# Nanobody substitutions at the interface with a HicB-like antitoxin

The target was a bacterial HicB-like antitoxin domain-containing protein from a toxin-antitoxin system.

Target sequence: MKTFGRIYRAIVEPDDPKGFVAILPAIPGLVAHGDSEETAVGLLRELLRNRLVQLEGAGQSLPEDNIQIVWDEEDEEAGAKLITVEV

Starting nanobody, numbered sequentially along the chain: QVQLQESGGGLVQAGGSLRLTCALSERDDSINTLGWFRQPPGKEREFVASLNLVAKRAHYTDSVKGRFTISRDNAENTLYLQMNSLKTEDTAVYYCAASEIIGAKKPEEYDYWGQGTQVTVSS

Predicted complex (target, then binder):
Amino acid sequence: MKTFGRIYRAIVEPDDPKGFVAILPAIPGLVAHGDSEETAVGLLRELLRNRLVQLEGAGQSLPEDNIQIVWDEEDEEAGAKLITVEV
Amino acid sequence: QVQLQESGGGLVQAGGSLRLTCALSERDDSINTLGWFRQPPGKEREFVASLNLVAKRAHYTDSVKGRFTISRDNAENTLYLQMNSLKTEDTAVYYCAASEIIGAKKPEEYDYWGQGTQVTVSS
Repeated sequence: MKTFGRIYRAIVEPDDPKGFVAILPAIPGLVAHGDSEETAVGLLRELLRNRLVQLEGAGQSLPEDNIQIVWDEEDEEAGAKLITVEV
Repeated sequence: QVQLQESGGGLVQAGGSLRLTCALSERDDSINTLGWFRQPPGKEREFVASLNLVAKRAHYTDSVKGRFTISRDNAENTLYLQMNSLKTEDTAVYYCAASEIIGAKKPEEYDYWGQGTQVTVSS
């Protein structure tokens, strides 16, 4: 399994009507759904790894995780978590 | 560069409703938050509502919760503010704004601003 030695932030939150969604802000549109937080995050990590393999194979630079995020009590009240994923 | 233009302001009696519209000149994938601010007479610009485009969640200042609704028409590239149960204290110039910061709420966190539209609520 290829590793890149990179850490990206992810947002994980309840999905409507059930389950969870995991989102990677650094790559627009990189989103995964699961019936648990762990499942959603695991699928997101695999999508991320696949995207990085594609970018590297195309000779493109890997995206930086530079986007500023303001995190506050409204996010916590929505059940959202700001976490990191390693690849 | 995205340009923002507000419309829909006007004079309305207390208890009435108005819908503000903000047209964005182009789609910009770097924009992560859209917001509405207002400047009451003689006061500084203050936060009203924001729409986090990443998390798909809205945030409102306490004084407008339950009365105002922020929404977006992605196909028309348009931001709205539905204002119900208006009060004289809602009188202000209303501005739409856009930010590259996810979850932005303070004026200094917004990169792009409209010119403003006047809302006047009479008693």

All structures and binding effects reported here were computed, and none was measured.

## CDR3 and the target loop

Step 1 put threonine in place of the nanobody's Ile102 and proline in place of Gly103. Ile102 had packed against target Pro25, Ile67 and Ile69 and formed backbone hydrogen bonds with target Gln68 and Val70, while Gly103 had grazed Val70. Owing to these substitutions, the predicted complex weakened greatly. The variant could not be placed reliably on the target. Threonine offers less nonpolar surface, and proline restricts the backbone, so either could have disturbed the pairing.

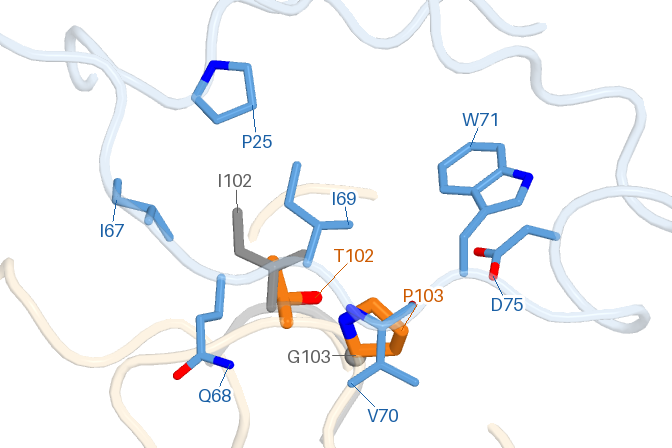
Threonine in place of Ile102 and proline in place of Gly103, laid onto the parent's pose near target Pro25 and Ile67 to Trp71, with old side chains gray, new ones orange and target residues blue. The close-ups each come from a single predicted structure, whose polar contacts are dashed; some don't hold up in repeat predictions, and the text doesn't count them.

Step 2 introduced aspartate in place of Asn32 in CDR1 and alanine in place of Gly103. The old residues had lightly touched target Ile67 and Val70, respectively. Much weaker binding was computed for this pair, and no dependable pose emerged. Such faint contacts did not explain the loss, although even a methyl group can exclude backbone conformations open to glycine.

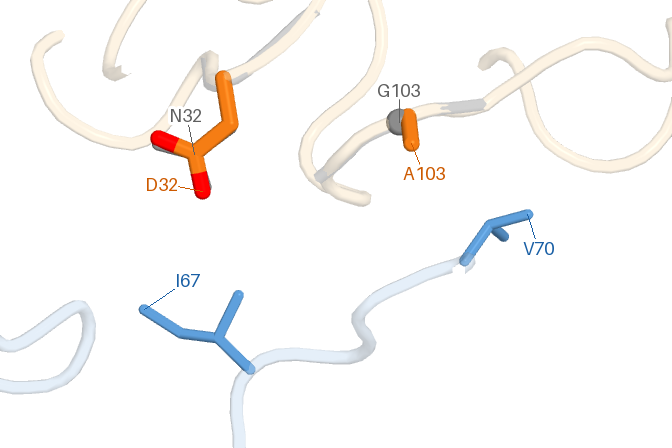
Aspartate in place of Asn32 and alanine in place of Gly103, laid onto the parent's pose beside target Ile67 and Val70.

Step 3 placed asparagine at Ile101, which had packed against target Gln68. In the prediction, this mutant looked like a large step backward. Its position on the target became uncertain. A small polar amide was probably a poor replacement for a branched nonpolar side chain next to the paired backbone.

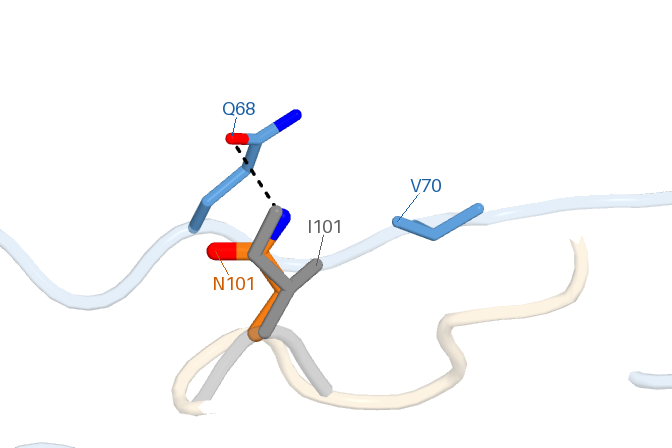
Asparagine in place of Ile101, with target Gln68 and Val70.

Step 4 combined lysine in place of Glu100, which had brushed target Ile67, with threonine in place of Ile101, the residue against target Gln68. Together they were predicted to improve binding greatly, and the variant became the parent. Lys100 lightly touched Ile67 and Gln68, Thr101 kept the packing on Gln68, and Val54 in CDR2 now packed on target Ile23. Reversing the charge at position 100 may have suited this acidic target, while threonine preserved isoleucine's branching. No salt bridge appeared at Lys100, however, and the two contributions were not separated.

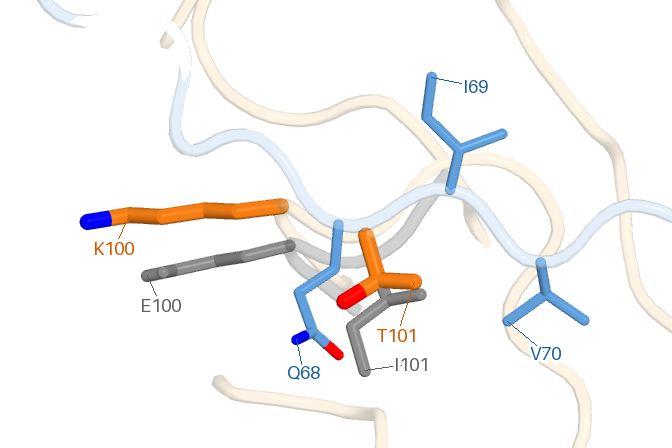
Lysine in place of Glu100 and threonine in place of Ile101, with target Gln68, Ile69 and Val70.

Step 5 put proline in place of Asp29 in CDR1 and tryptophan in place of Ile102. Asp29 had grazed target Pro28, and Ile102 had lain against target Pro25, Ile67 and Ile69. With these substitutions, the modelled complex stayed about as strong as before, and the parent was kept. Pro29 still grazed Pro28. Trp102 retained the backbone hydrogen bonds and Ile69, but reached target Ile11 and Ile23 instead of Pro25 and Ile67. Val54 gained packing on target Val31, while His59 lost its packing on target Glu74. The nonpolar patch seemed broad enough to take a large ring, with no evident net benefit.

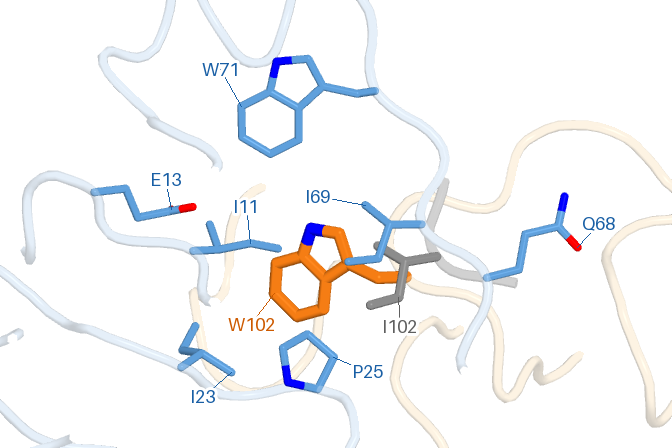
Tryptophan in place of Ile102, with target Ile11, Ile23, Pro25 and Ile69 among the residues drawn.

Step 6 introduced only glutamine in place of Gly103, which had barely reached target Val70. The computed result was far weaker binding, with no reliable pose. This single substitution showed that a residue with little contact could matter greatly. Position 103 probably required either glycine's backbone freedom or the space left by its missing side chain, which also fitted steps 1 and 2.

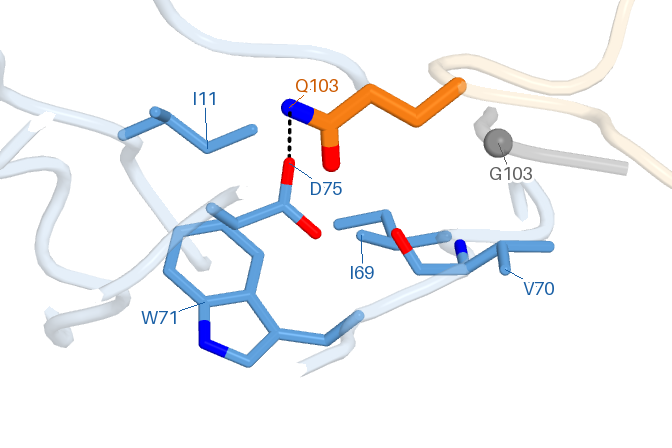
Glutamine in place of Gly103, with target Ile11, Ile69, Val70, Trp71 and Asp75.

## CDR2 and the target strands, with the CDR3 flank

Step 7 put isoleucine in place of Val54 and threonine in place of Ala55. Val54 had packed on target Ile23, and Ala55 had just touched target Glu13, both strand residues. The double mutant looked like an improvement in predicted binding and became the parent. Ile54 stayed on Ile23, while Thr55 made light contact with target Ile11, Glu13 and Asp75. Threonine, with both a methyl and a hydroxyl group, plausibly suited this boundary between nonpolar and acidic surface.

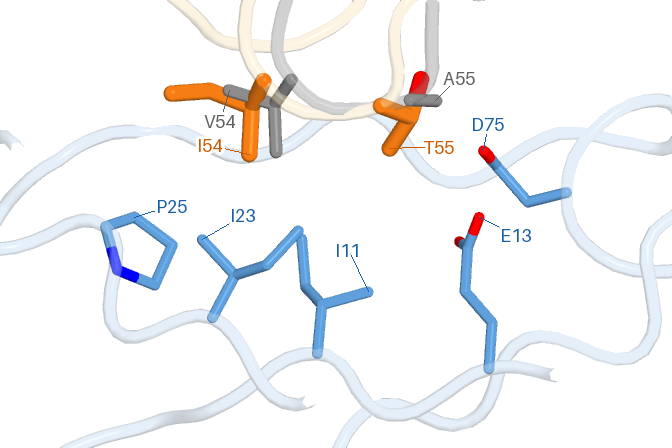
Isoleucine in place of Val54 and threonine in place of Ala55, with target Ile11, Glu13, Ile23, Pro25 and Asp75.

Step 8 paired glutamine in place of Gly103 with isoleucine in place of Glu109. Both old CDR3 residues had been in marginal contact with target Val70. The pair was predicted to worsen binding severely, and no trustworthy pose was found. Glutamine had done the same alone in step 6, so little could be learned about Ile109.

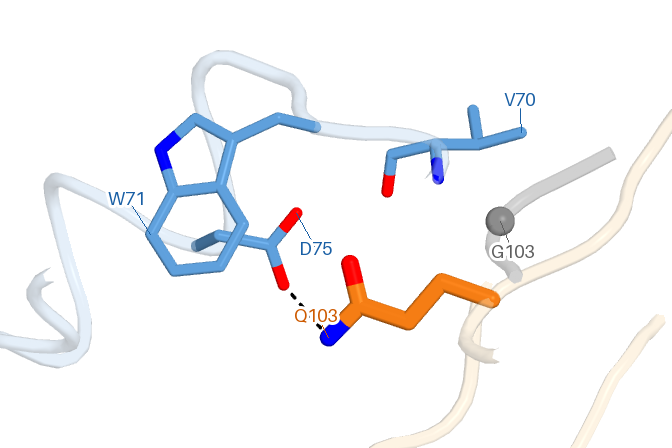
Glutamine in place of Gly103, with target Val70, Trp71 and Asp75.

Step 9 restored valine in place of Ile54, which had rested on target Ile23. After this reversal, the predicted complex remained about as stable, and the parent kept isoleucine. Val54 packed on the same residue. The extra carbon thus appeared dispensable, suggesting that Thr55 had supplied most of the gain in step 7.

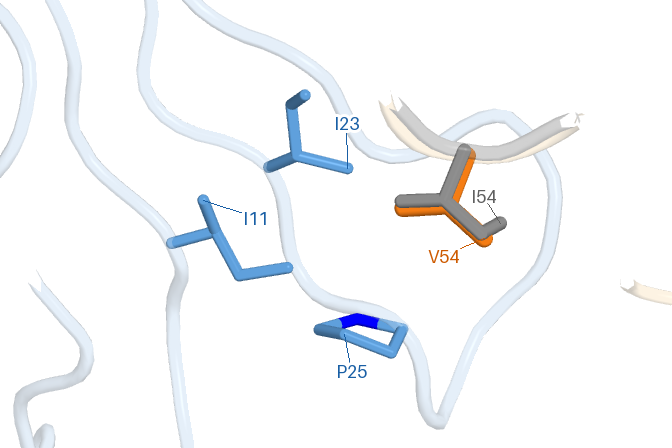
Valine in place of Ile54, with target Ile11, Ile23 and Pro25.

## CDR3 side chains and the neighboring loops

Step 10 introduced valine in place of Thr101, which had packed on target Gln68, and tyrosine in place of Lys105, which had formed a salt bridge with target Asp72. Weaker binding was computed for the variant. Val101 kept the Gln68 contact, but Tyr105 packed on target Val70 and formed no salt bridge. His59 also lost its hydrogen bond to target Glu74. Since valine closely matches threonine in shape, the lost charge pair was the likelier cause, though it was not tested alone.

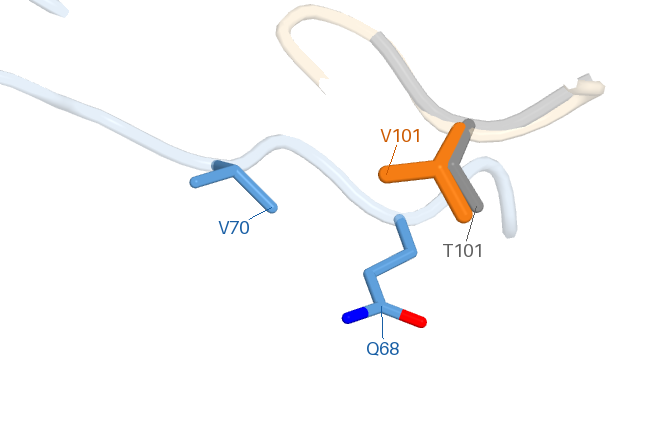
Valine in place of Thr101, with target Gln68 and Val70.

Step 11 put tryptophan in place of Asp29 and asparagine in place of Thr101. The old residues had packed on target Pro28 and Gln68, respectively. By prediction, this mutant was a major setback. Trp29 found no lasting contact, Asn101 remained against Gln68, and Ile54 lost its packing on target Ile23. The result agreed with asparagine's poor showing in step 3, although the tryptophan may have contributed.

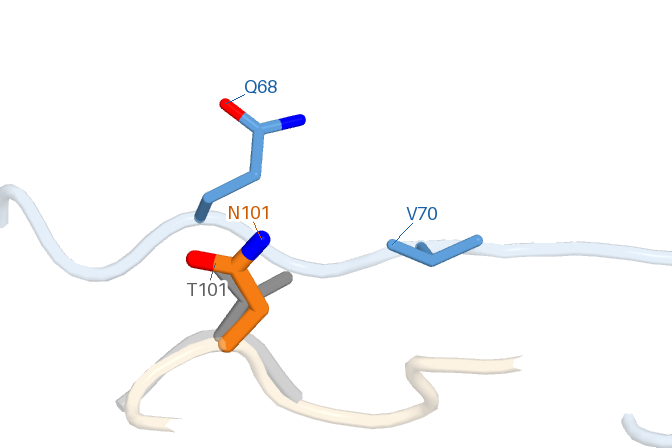
Asparagine in place of Thr101, with target Gln68 and Val70.

Step 12 combined valine in place of Ile54, which had sat on target Ile23, with leucine in place of Ile102, which had covered target Pro25, Ile67 and Ile69. These substitutions tended to leave predicted binding alone, and neither was carried forward. Val54 held Ile23, and Leu102 kept Pro25, Ile69 and the backbone hydrogen bonds while giving up Ile67. Lys105 gained packing on target Asp72. As in step 5, a sizable hydrophobic residue at position 102 appeared to matter more than its exact shape.

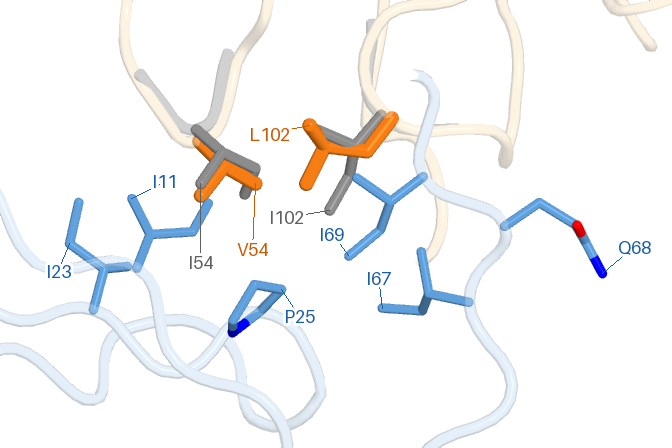
Valine in place of Ile54 and leucine in place of Ile102, with target Ile11, Ile23, Pro25, Ile67, Gln68 and Ile69.

Step 13 introduced phenylalanine in place of Asp29, which had lain against target Pro28, and threonine in place of Ile102, which had spanned target Pro25, Ile67 and Ile69. Owing to this pair, the modelled complex weakened sharply. Phe29 only grazed Pro28, and Ile54 shifted from target Ile23 to Pro25. Thr102 preserved the backbone hydrogen bonds but packed only on Ile69. Threonine was probably too small and polar to cover the patch, although here, as in step 1, it came with another substitution.

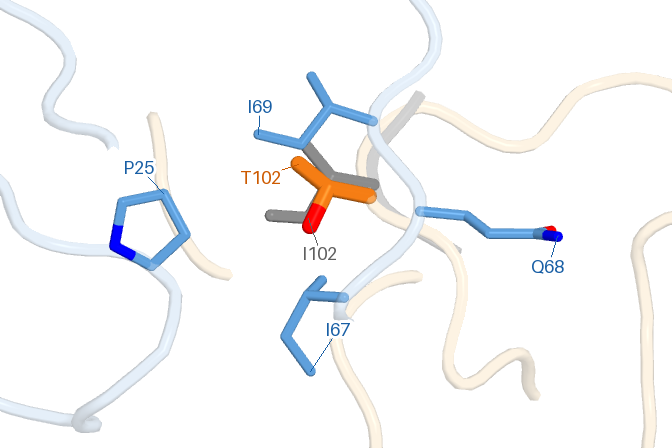
Threonine in place of Ile102, with target Pro25, Ile67, Gln68 and Ile69.

Step 14 put asparagine in place of Thr55 and tyrosine in place of Thr101. Thr55 had lightly touched target Ile11, Glu13 and Asp75, and Thr101 had packed on target Gln68. The calculation gave much weaker binding. Asn55 lost the Ile11 contact, whereas Tyr101 packed on both Gln68 and Val70. Losing threonine's methyl group beside Ile11 or fitting a rigid ring against the target loop could have been costly, but the contacts did not settle which.

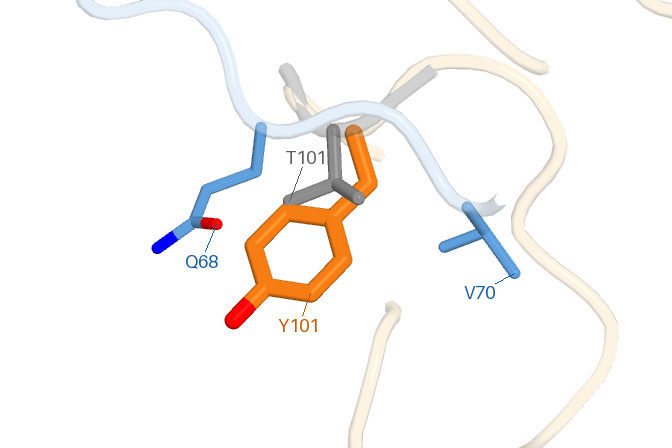
Tyrosine in place of Thr101, with target Gln68 and Val70.

Step 15 introduced leucine in place of Thr101, the residue packed on target Gln68. This mutant looked like a step forward in predicted binding and became the parent. Leu101 packed on both Gln68 and Val70. Elsewhere, Arg57 gained a salt bridge with target Glu74 and Lys105 packed against that residue, while His59 lost its hydrogen bond to it. Ile54 moved from target Ile23 to Pro25. Leucine probably helped by reaching Val70 with a nonpolar side chain more compact and adaptable than tyrosine's.

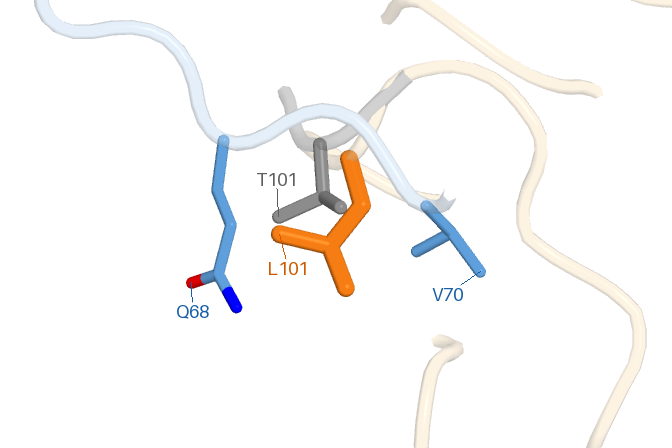
Leucine in place of Thr101, with target Gln68 and Val70.

Step 16 placed serine at both Thr55, which by then packed on target Ile11, and Gly103, which skimmed target Val70 and Asp72. The two were predicted to worsen binding greatly, and the variant had no convincing pose. Serine at position 55 lacked the methyl group suited to Ile11, but the loss of pose matched every other replacement of Gly103 and may have arisen there alone.

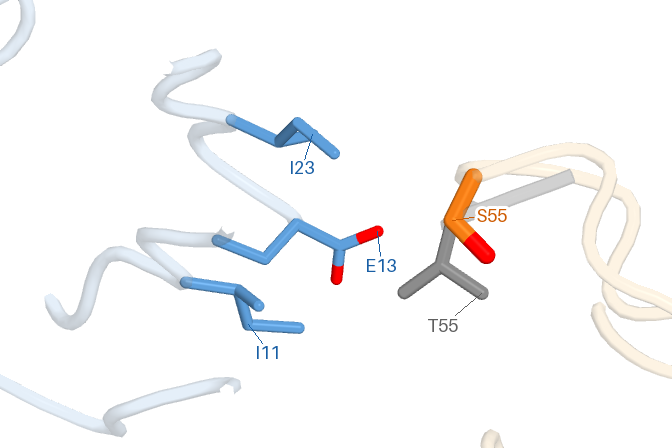
Serine in place of Thr55, laid onto the parent's pose beside target Ile11, Glu13 and Ile23.

## The assembled interface

The best design came from step 15 and differed from the start by Ile54, Thr55, Lys100 and Leu101. It was predicted to bind far better than the starting nanobody, and its interface was modelled with confidence.

Final sequence: QVQLQESGGGLVQAGGSLRLTCALSERDDSINTLGWFRQPPGKEREFVASLNLITKRAHYTDSVKGRFTISRDNAENTLYLQMNSLKTEDTAVYYCAASKLIGAKKPEEYDYWGQGTQVTVSS

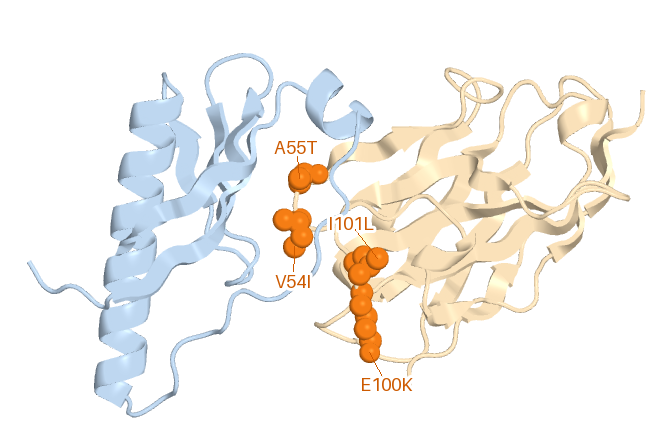
The whole final complex, with the target pale blue, the nanobody pale orange and side chains that differ from the start as orange spheres.

The predictions favored a CDR3 that paired its backbone, at position 102, with target Gln68 and Val70. That position needed a sizable hydrophobic side chain over target Ile69 and its neighbors, with isoleucine, leucine and tryptophan all accommodated. Leucine was preferred at position 101, against Gln68 and Val70, and glycine at position 103. Lys100 belonged to the largest predicted gain, though its own share remained unknown.

In CDR2, the predictions favored threonine at position 55 beside target Ile11, and accepted valine or isoleucine at position 54 near target Ile23 and Pro25. The target's acidic surface was met by positive charges: Arg57 paired with Glu13, Glu74 and Asp75, and Lys105 with Asp72 and Glu74.

The predictions argued most firmly against replacing Gly103 or placing asparagine at position 101. On evidence from paired substitutions only, they also disfavored threonine at position 102, removal of the Lys105 charge, aromatic residues at positions 29 and 101, and asparagine at position 55.